Substitutions in a nanobody against a bacterial DUF2188 protein

The starting design was a 116-residue nanobody, modelled across strands and adjoining loops of its target, a bacterial DUF2188 domain-containing protein. All structures and effects on binding were computed, not measured. Residues are numbered sequentially along each chain, without an antibody numbering scheme.

Target sequence: MNRKVYDIAKGHDGEWKGTLRGASRPSVSAPTKAQALERTVEIAKNASLSQVVIHKENGVIQNERTYGADPRRFPG

Starting binder: EVQLQASGGGLVQAGGSLRLSCAASRSISSFLYMGWYRQAPGKQRELVASINSYGGTYYPDSVKGRFAISRDNAENTVYLQMNSLKPEDTAVYYCNTRTFGGRNFWGQGTQVTVSS

Computed backbone of the complex, before any changes:
């Protein structure tokens, strides 16, 4: 499956970014994590299969959200 | 497989500076995060700086304003500039990376000793 993966993470300018993995520029830039997440989720919902990975400021992954079909829902 | 080589440690007087380097065996553009941790005798390993692939940095309060992490993609190296060093900064410093695939790799430590 061709999954689009977005990272919600802090950028060099201190703003929160929603960035498609592999892209050279973010899809979303916002002053807060919540705003970046909200706008990124709207974009991710338009893909046939997507994942939004939400990072803590210190680099530890906070949680994940999956939209569309998720092969991990079917163990085995 | 990722190999990390930490270097630049040594003995320095309080108030002095050191620059640590962490050279990677592959392009650091494939890393989601690179970080520096330290561990002093009898203490737990603690994160002292991190930088993500998007340029965001983090420092705990104990080093904020004194330490600076940076990346050099051309040299596949991450640096830790340590200024205004204190005896309590004495520790073995380790670099670490997490790839986009979620795997973690650790380098060997480099000793930093700050004399009063």
């Amino acid at each position: 499956m061709n999954r689009k993966v977005y990272d919600i993470a802090k950028g060099h300018d201190g703003e929160w970014k929603g960035t498609l993995r592999g892209a050279s520029r973010p899809s979303v830039s916002a002053p807060t994590k919540a705003q970046a997440l909200e706008r990124t989720v709207e974009i991710a919902k338009n893909a046939s299969l997507s994942q939004v990975v939400i990072h803590k400021e210190n680099g530890v992954i906070q949680n994940e959200r999956t939209y569309g079909a998720d092969p991990r829902r079917f163990p085995g | 497989e990722v190999q990390l080589q930490a270097s630049g440690g040594g003995l320095v007087q309080a108030g002095g500076s050191l620059r640590l380097s962490c050279a990677a065996s592959r392009s650091i553009s494939s890393f989601l995060y690179m970080g520096w941790y330290r561990q002093a005798p009898g203490k737990q390993r603690e994160l002292v700086a991190s930088i993500n692939s998007y340029g965001g940095t983090y420092y705990p309060d104990s080093v904020k304003g004194r330490f600076a992490i940076s990346r050099d993609n051309a040299e596949n190296t991450v640096y830790l500039q340590m200024n205004s060093l204190k005896p309590e900064d004495t520790a073995v410093y380790y670099c670490n990376t997490r790839t986009f695939g979620g795997r973690n790799f650790w380098g060997q430590g480099t000793q930093v000793t700050v004399s009063s």

The binder's CDR2 loop supplied much of the interface. Its Tyr54 lay against target Asp7, Ala9 and Thr19, with hydrogen bonds to Asp7 and the backbone of His12. Binder Asn52 and Gly56 hydrogen-bonded to the target backbone at Lys10, and binder Ser50 to the target backbone at Asn58, a residue also contacted by binder Leu47 and Tyr58. In CDR1, Leu32 and Tyr33 met target His55, while in CDR3, Arg98 and Phe100 reached target Ile61 and Arg21, respectively. Each trial made one substitution in the best design so far, called the baseline.

In trial 1, Gly55→Ser brought a loss of predicted affinity. The binder's glycine had grazed target Gly11 and His12, but the serine variant could not be placed reliably, so there were no new contacts to interpret.

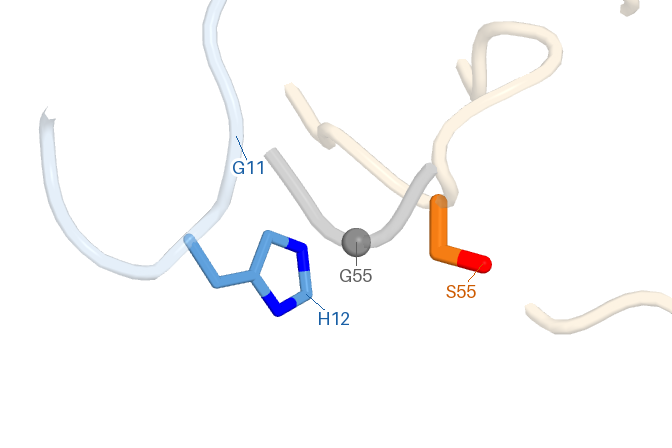
Gly55→Ser near target Gly11 and His12, with the old side chain gray, the new one orange and target residues blue. In every panel, a dashed line is a polar contact in that particular model; the description keeps to bonds found in a majority of the models.

In trial 2, Arg98→Lys gave the target a partner predicted to bind about as before. Both long, positively charged side chains rested against target Ile61, which suggested that they were interchangeable in this setting. The baseline kept arginine.

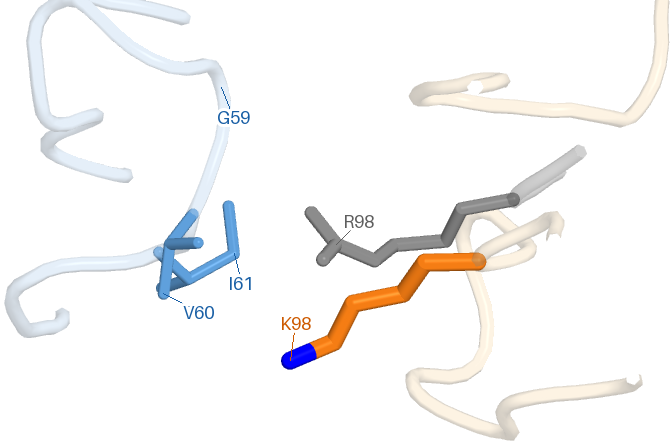
Arg98→Lys beside target Gly59, Val60 and Ile61.

With Tyr33→Lys in trial 3, the complex was expected to be less stable. Tyrosine had hydrogen-bonded to target His55 and lain against both it and Gly59. The variant had no dependable placement, perhaps because a flexible, charged side chain covered this patch poorly.

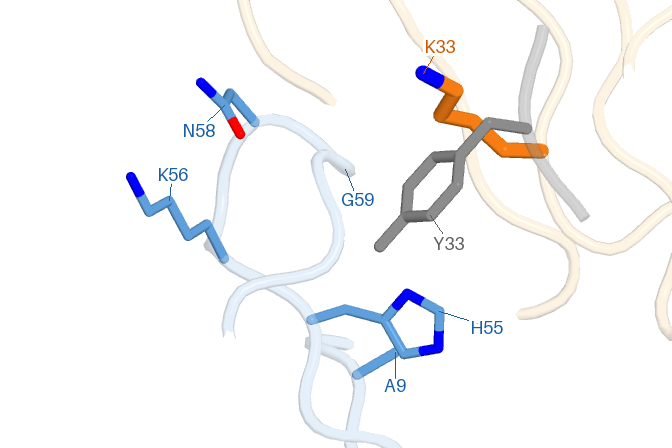
Tyr33→Lys near target His55, Asn58 and Gly59.

In trial 4, Tyr33→Leu strengthened the modelled interface. Leucine gave up target His55, hydrogen bond included, but kept target Gly59 and added Val60. A compact, nonpolar side chain apparently fitted this target loop well enough to outweigh the lost bond. This variant became the baseline.

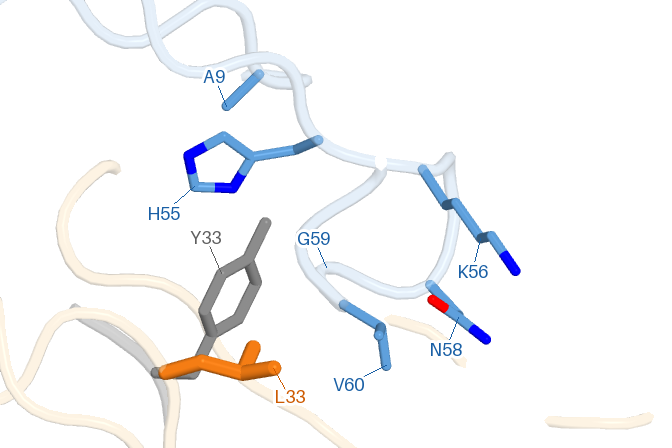
Tyr33→Leu near target His55, Gly59 and Val60.

Trial 5 repeated Gly55→Ser on the new baseline, and the prediction was strongly unfavorable. Glycine's light touch on target Gly11 and His12 again gave way to an uncertain placement. The change in CDR1 had not made serine acceptable in CDR2.

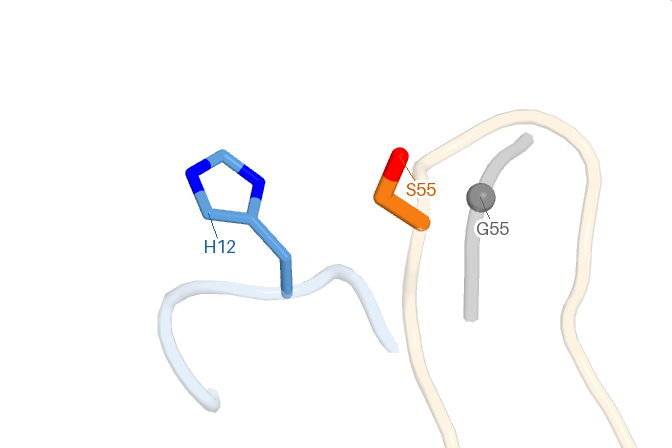
Gly55→Ser beside target His12.

In trial 6, Gly55→His lowered predicted affinity. It put an imidazole ring where glycine had skimmed target Gly11 and His12, and no trustworthy arrangement emerged. Bulk alone seemed an incomplete explanation, since the smaller serine had fared worse on the same baseline.

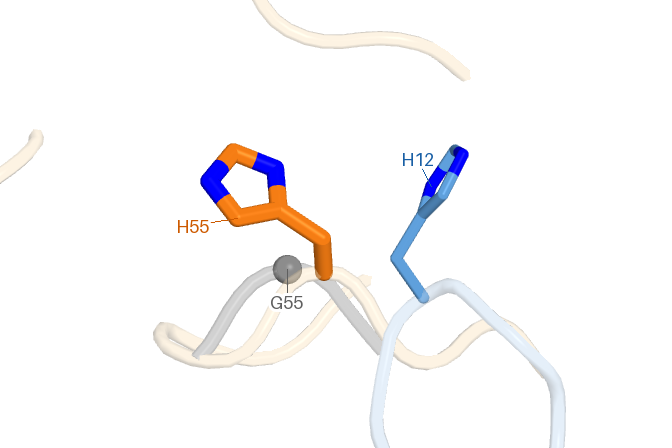
Gly55→His beside target His12.

In trial 7, Asn52→Met made the binder a much looser predicted partner. Asparagine had hydrogen-bonded to the backbone of target Lys10, whereas the variant's position was unresolved. Methionine has no side-chain amide, so the substitution probably removed an anchor to the target strand.

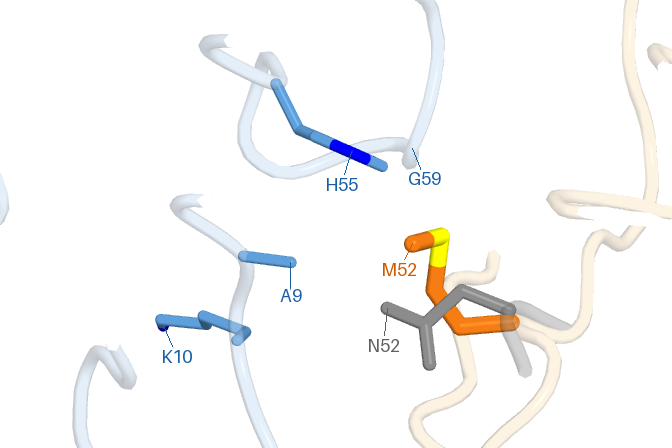
Asn52→Met laid onto the baseline pose, near target Ala9 and Lys10.

With Leu32→Met in trial 8, the computed complex was far more stable. Both residues lay against target His55 and Ile61, so the contacts did not explain the gain. Methionine's longer, unbranched chain may have settled more closely onto the same surface. It joined binder Leu33 in the baseline.

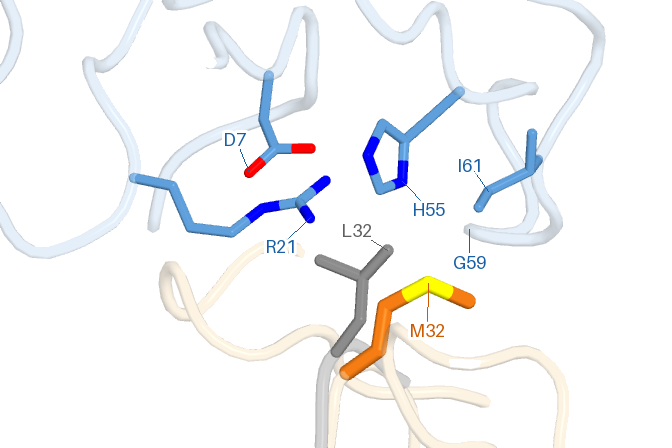
Leu32→Met beside target His55 and Ile61.

In trial 9, Gly101→Ser left the modelled interface about as strong as before. Neither residue at this CDR3 position made a lasting contact with the target, so the added hydroxyl apparently had nothing to contribute. Glycine was retained.

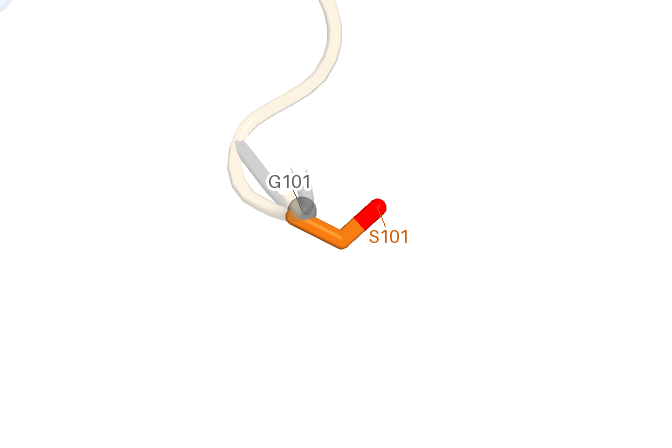
Gly101→Ser, with no target residue near enough to draw.

In trial 10, Ser30→Gly had essentially no predicted effect. This CDR1 position did not engage the target steadily with or without its side chain, and the baseline stayed as it was.

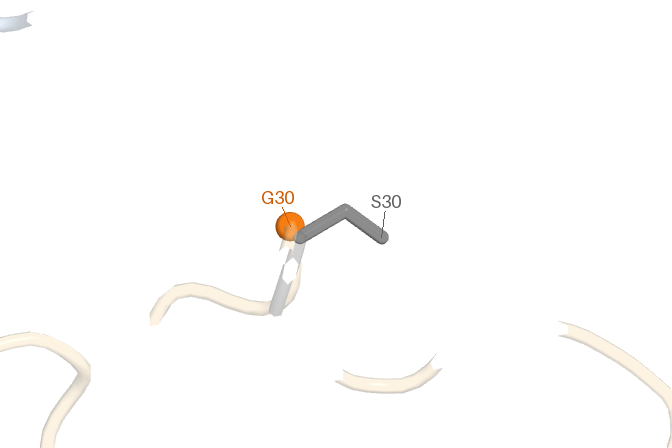
Ser30→Gly, with no target residue in range.

In trial 11, Ser53→Ala reduced predicted affinity. Neither residue held a steady contact with the target, leaving the loss unexplained at the interface. Lying between binder Asn52 and Tyr54, the serine may have helped shape CDR2 through its hydroxyl.

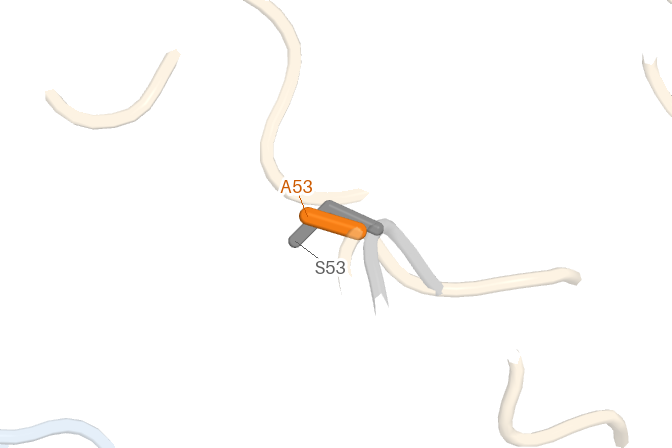
Ser53→Ala, with no target residue close enough to show.

In trial 12, the reversion Leu33→Tyr was predicted to give a far looser partner. Tyrosine kept target Gly59 but exchanged Val60 for Asn58, and binder Met32 lost target Ile61. Hydrogen bonds appeared from binder Gly56 to target Lys10, and from binder Arg98 to target His55 and Gly59. These bonds apparently could not compensate for the lost nonpolar contacts.

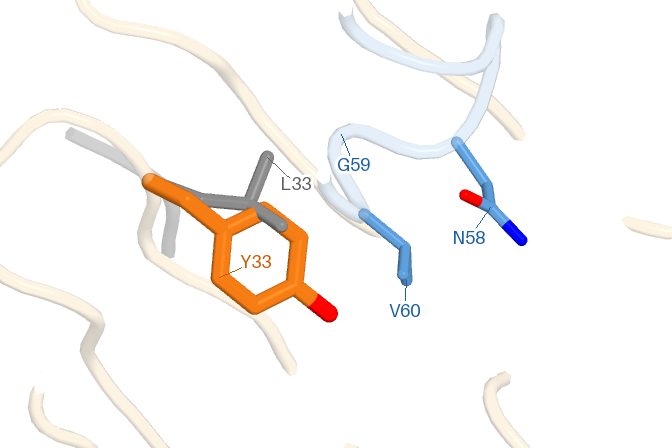
Leu33→Tyr beside target Asn58, Gly59 and Val60.

With Arg103→Lys in trial 13, the complex was expected to be about as stable as before. The exchange preserved a positive charge at a CDR3 position where neither residue consistently met the target. It was not carried forward.

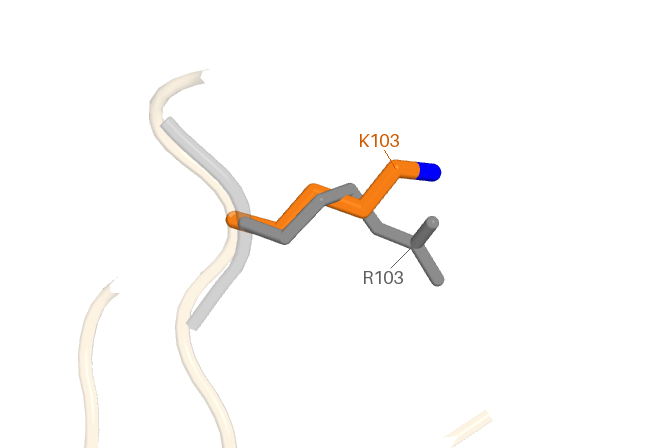
Arg103→Lys, with no target residue near enough to draw.

In trial 14, Leu33→Phe greatly weakened the modelled interface. The ring met target His55, Asn58 and Gly59 but gave up Val60. As with tyrosine, binder Gly56 and Arg98 gained hydrogen bonds while binder Met32 lost target Ile61; binder Ser50 also lost its bond to target Asn58. Because phenylalanine lacks tyrosine's hydroxyl, the shared result pointed to the aromatic ring as the likely difficulty.

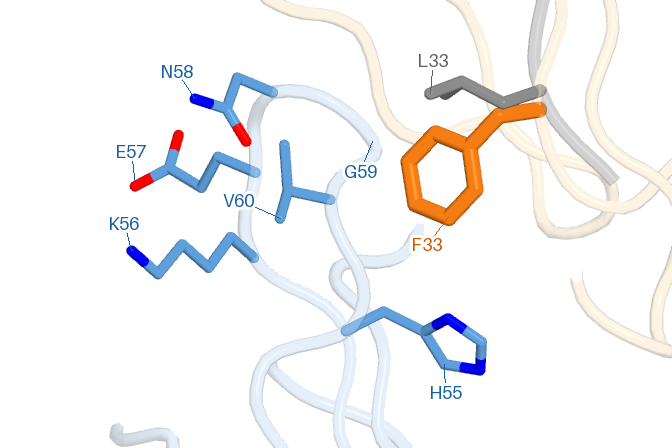
Leu33→Phe near target His55, Asn58, Gly59 and Val60.

In trial 15, Thr57→Pro brought a drop in predicted affinity. Threonine had made no persistent contact, and proline only brushed target Gly11. Elsewhere, binder Leu33 lost target Val60 and binder Leu47 lost target Asn58. Proline constrains the backbone and may have shifted how the binder sat.

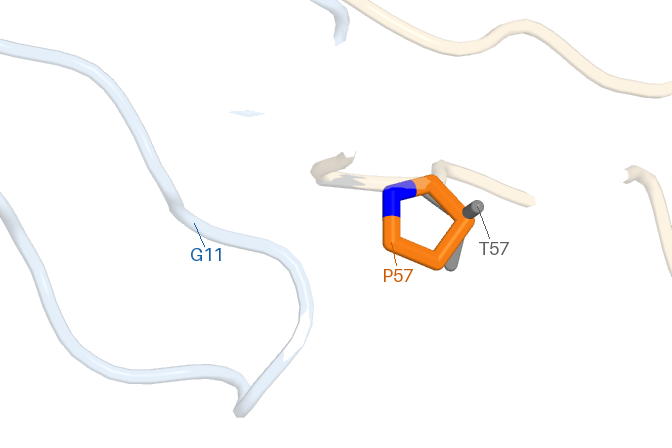
Thr57→Pro beside target Gly11.

Trial 16 repeated Arg98→Lys, which made the binder a tighter predicted partner. In this baseline, arginine only grazed target Val60, whereas lysine settled against it, plausibly through its hydrocarbon stem. The same substitution had been neutral in trial 2, when both residues met target Ile61, so the intervening CDR1 changes appeared to have altered its surroundings. Lys98 entered the baseline.

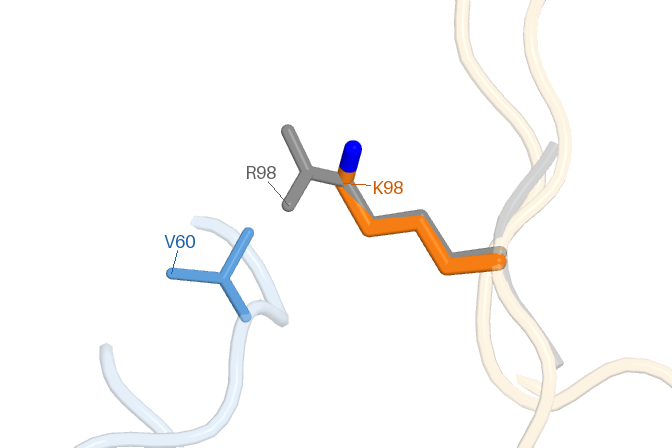
Arg98→Lys beside target Val60.

With Asn52→Tyr in trial 17, the computed complex was much less stable. The amide that had bonded to the backbone of target Lys10 was gone, and the variant could not be positioned with confidence. Tyrosine can form hydrogen bonds too, so the site probably depended on asparagine's short reach and geometry as well as its polarity.

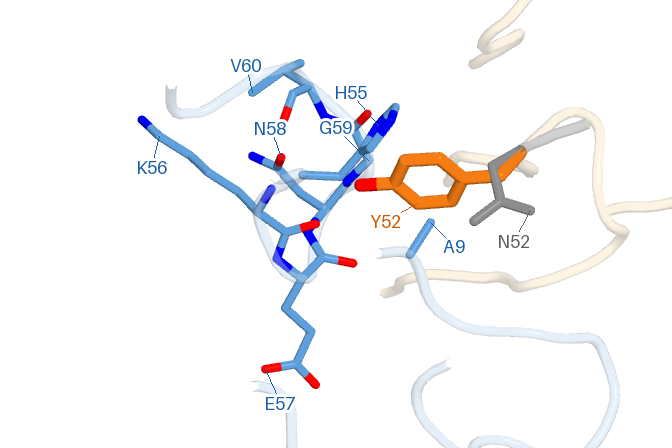
Asn52→Tyr laid onto the baseline pose, near target Ala9, His55 and Gly59.

In trial 18, Gly55→Asn left the strength of the modelled interface about the same. Asparagine rested against target His12, where glycine had only skimmed Gly11 and His12. It adopts glycine-like backbone angles more readily than serine or histidine, which might explain why it was tolerated when they were not. The baseline kept glycine.

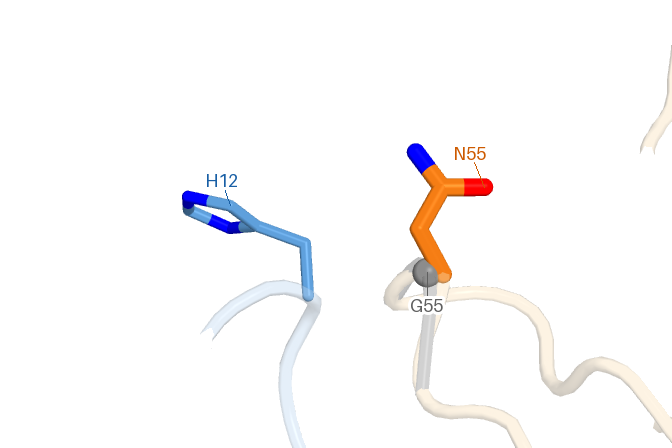
Gly55→Asn beside target His12.

The best design overall came from trial 16 and combined Leu32→Met, Tyr33→Leu and Arg98→Lys. It was predicted to bind far better than the starting design, and its interface was modelled with confidence.

Final binder: EVQLQASGGGLVQAGGSLRLSCAASRSISSFMLMGWYRQAPGKQRELVASINSYGGTYYPDSVKGRFAISRDNAENTVYLQMNSLKPEDTAVYYCNTKTFGGRNFWGQGTQVTVSS

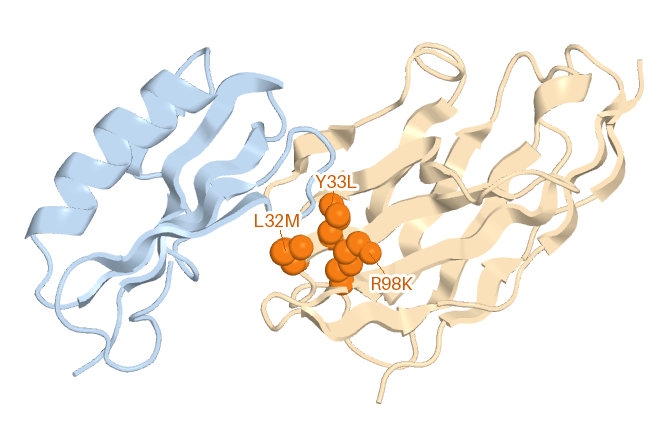
The final complex, with the target pale blue, the binder pale orange and the substituted side chains as orange spheres.

Against this target, the predictions favored nonaromatic side chains fitted to the surface around target His55, Gly59, Val60 and Ile61. That meant flexible methionine at binder position 32, compact leucine at 33 and, with those in place, lysine at 98. They also favored keeping the short amide of binder Asn52 against the backbone of target Lys10. The remaining contacts persisted but were never tested by substitution: binder Tyr54 at target Asp7, Ala9, His12 and Thr19, binder Leu47, Ser50 and Tyr58 around target Asn58, and binder Phe100 at target Arg21.

Within the binder, the predictions disfavored aromatic rings or lysine at 33, bulky replacements at 52, alanine at 53, serine or histidine at 55, and proline at 57, while the changes tried at 30, 101 and 103 offered nothing. On the whole, they favored preserving CDR2, even where it scarcely met the target, and keeping nonpolar contact with target Val60 and Ile61 over trading it for extra hydrogen bonds.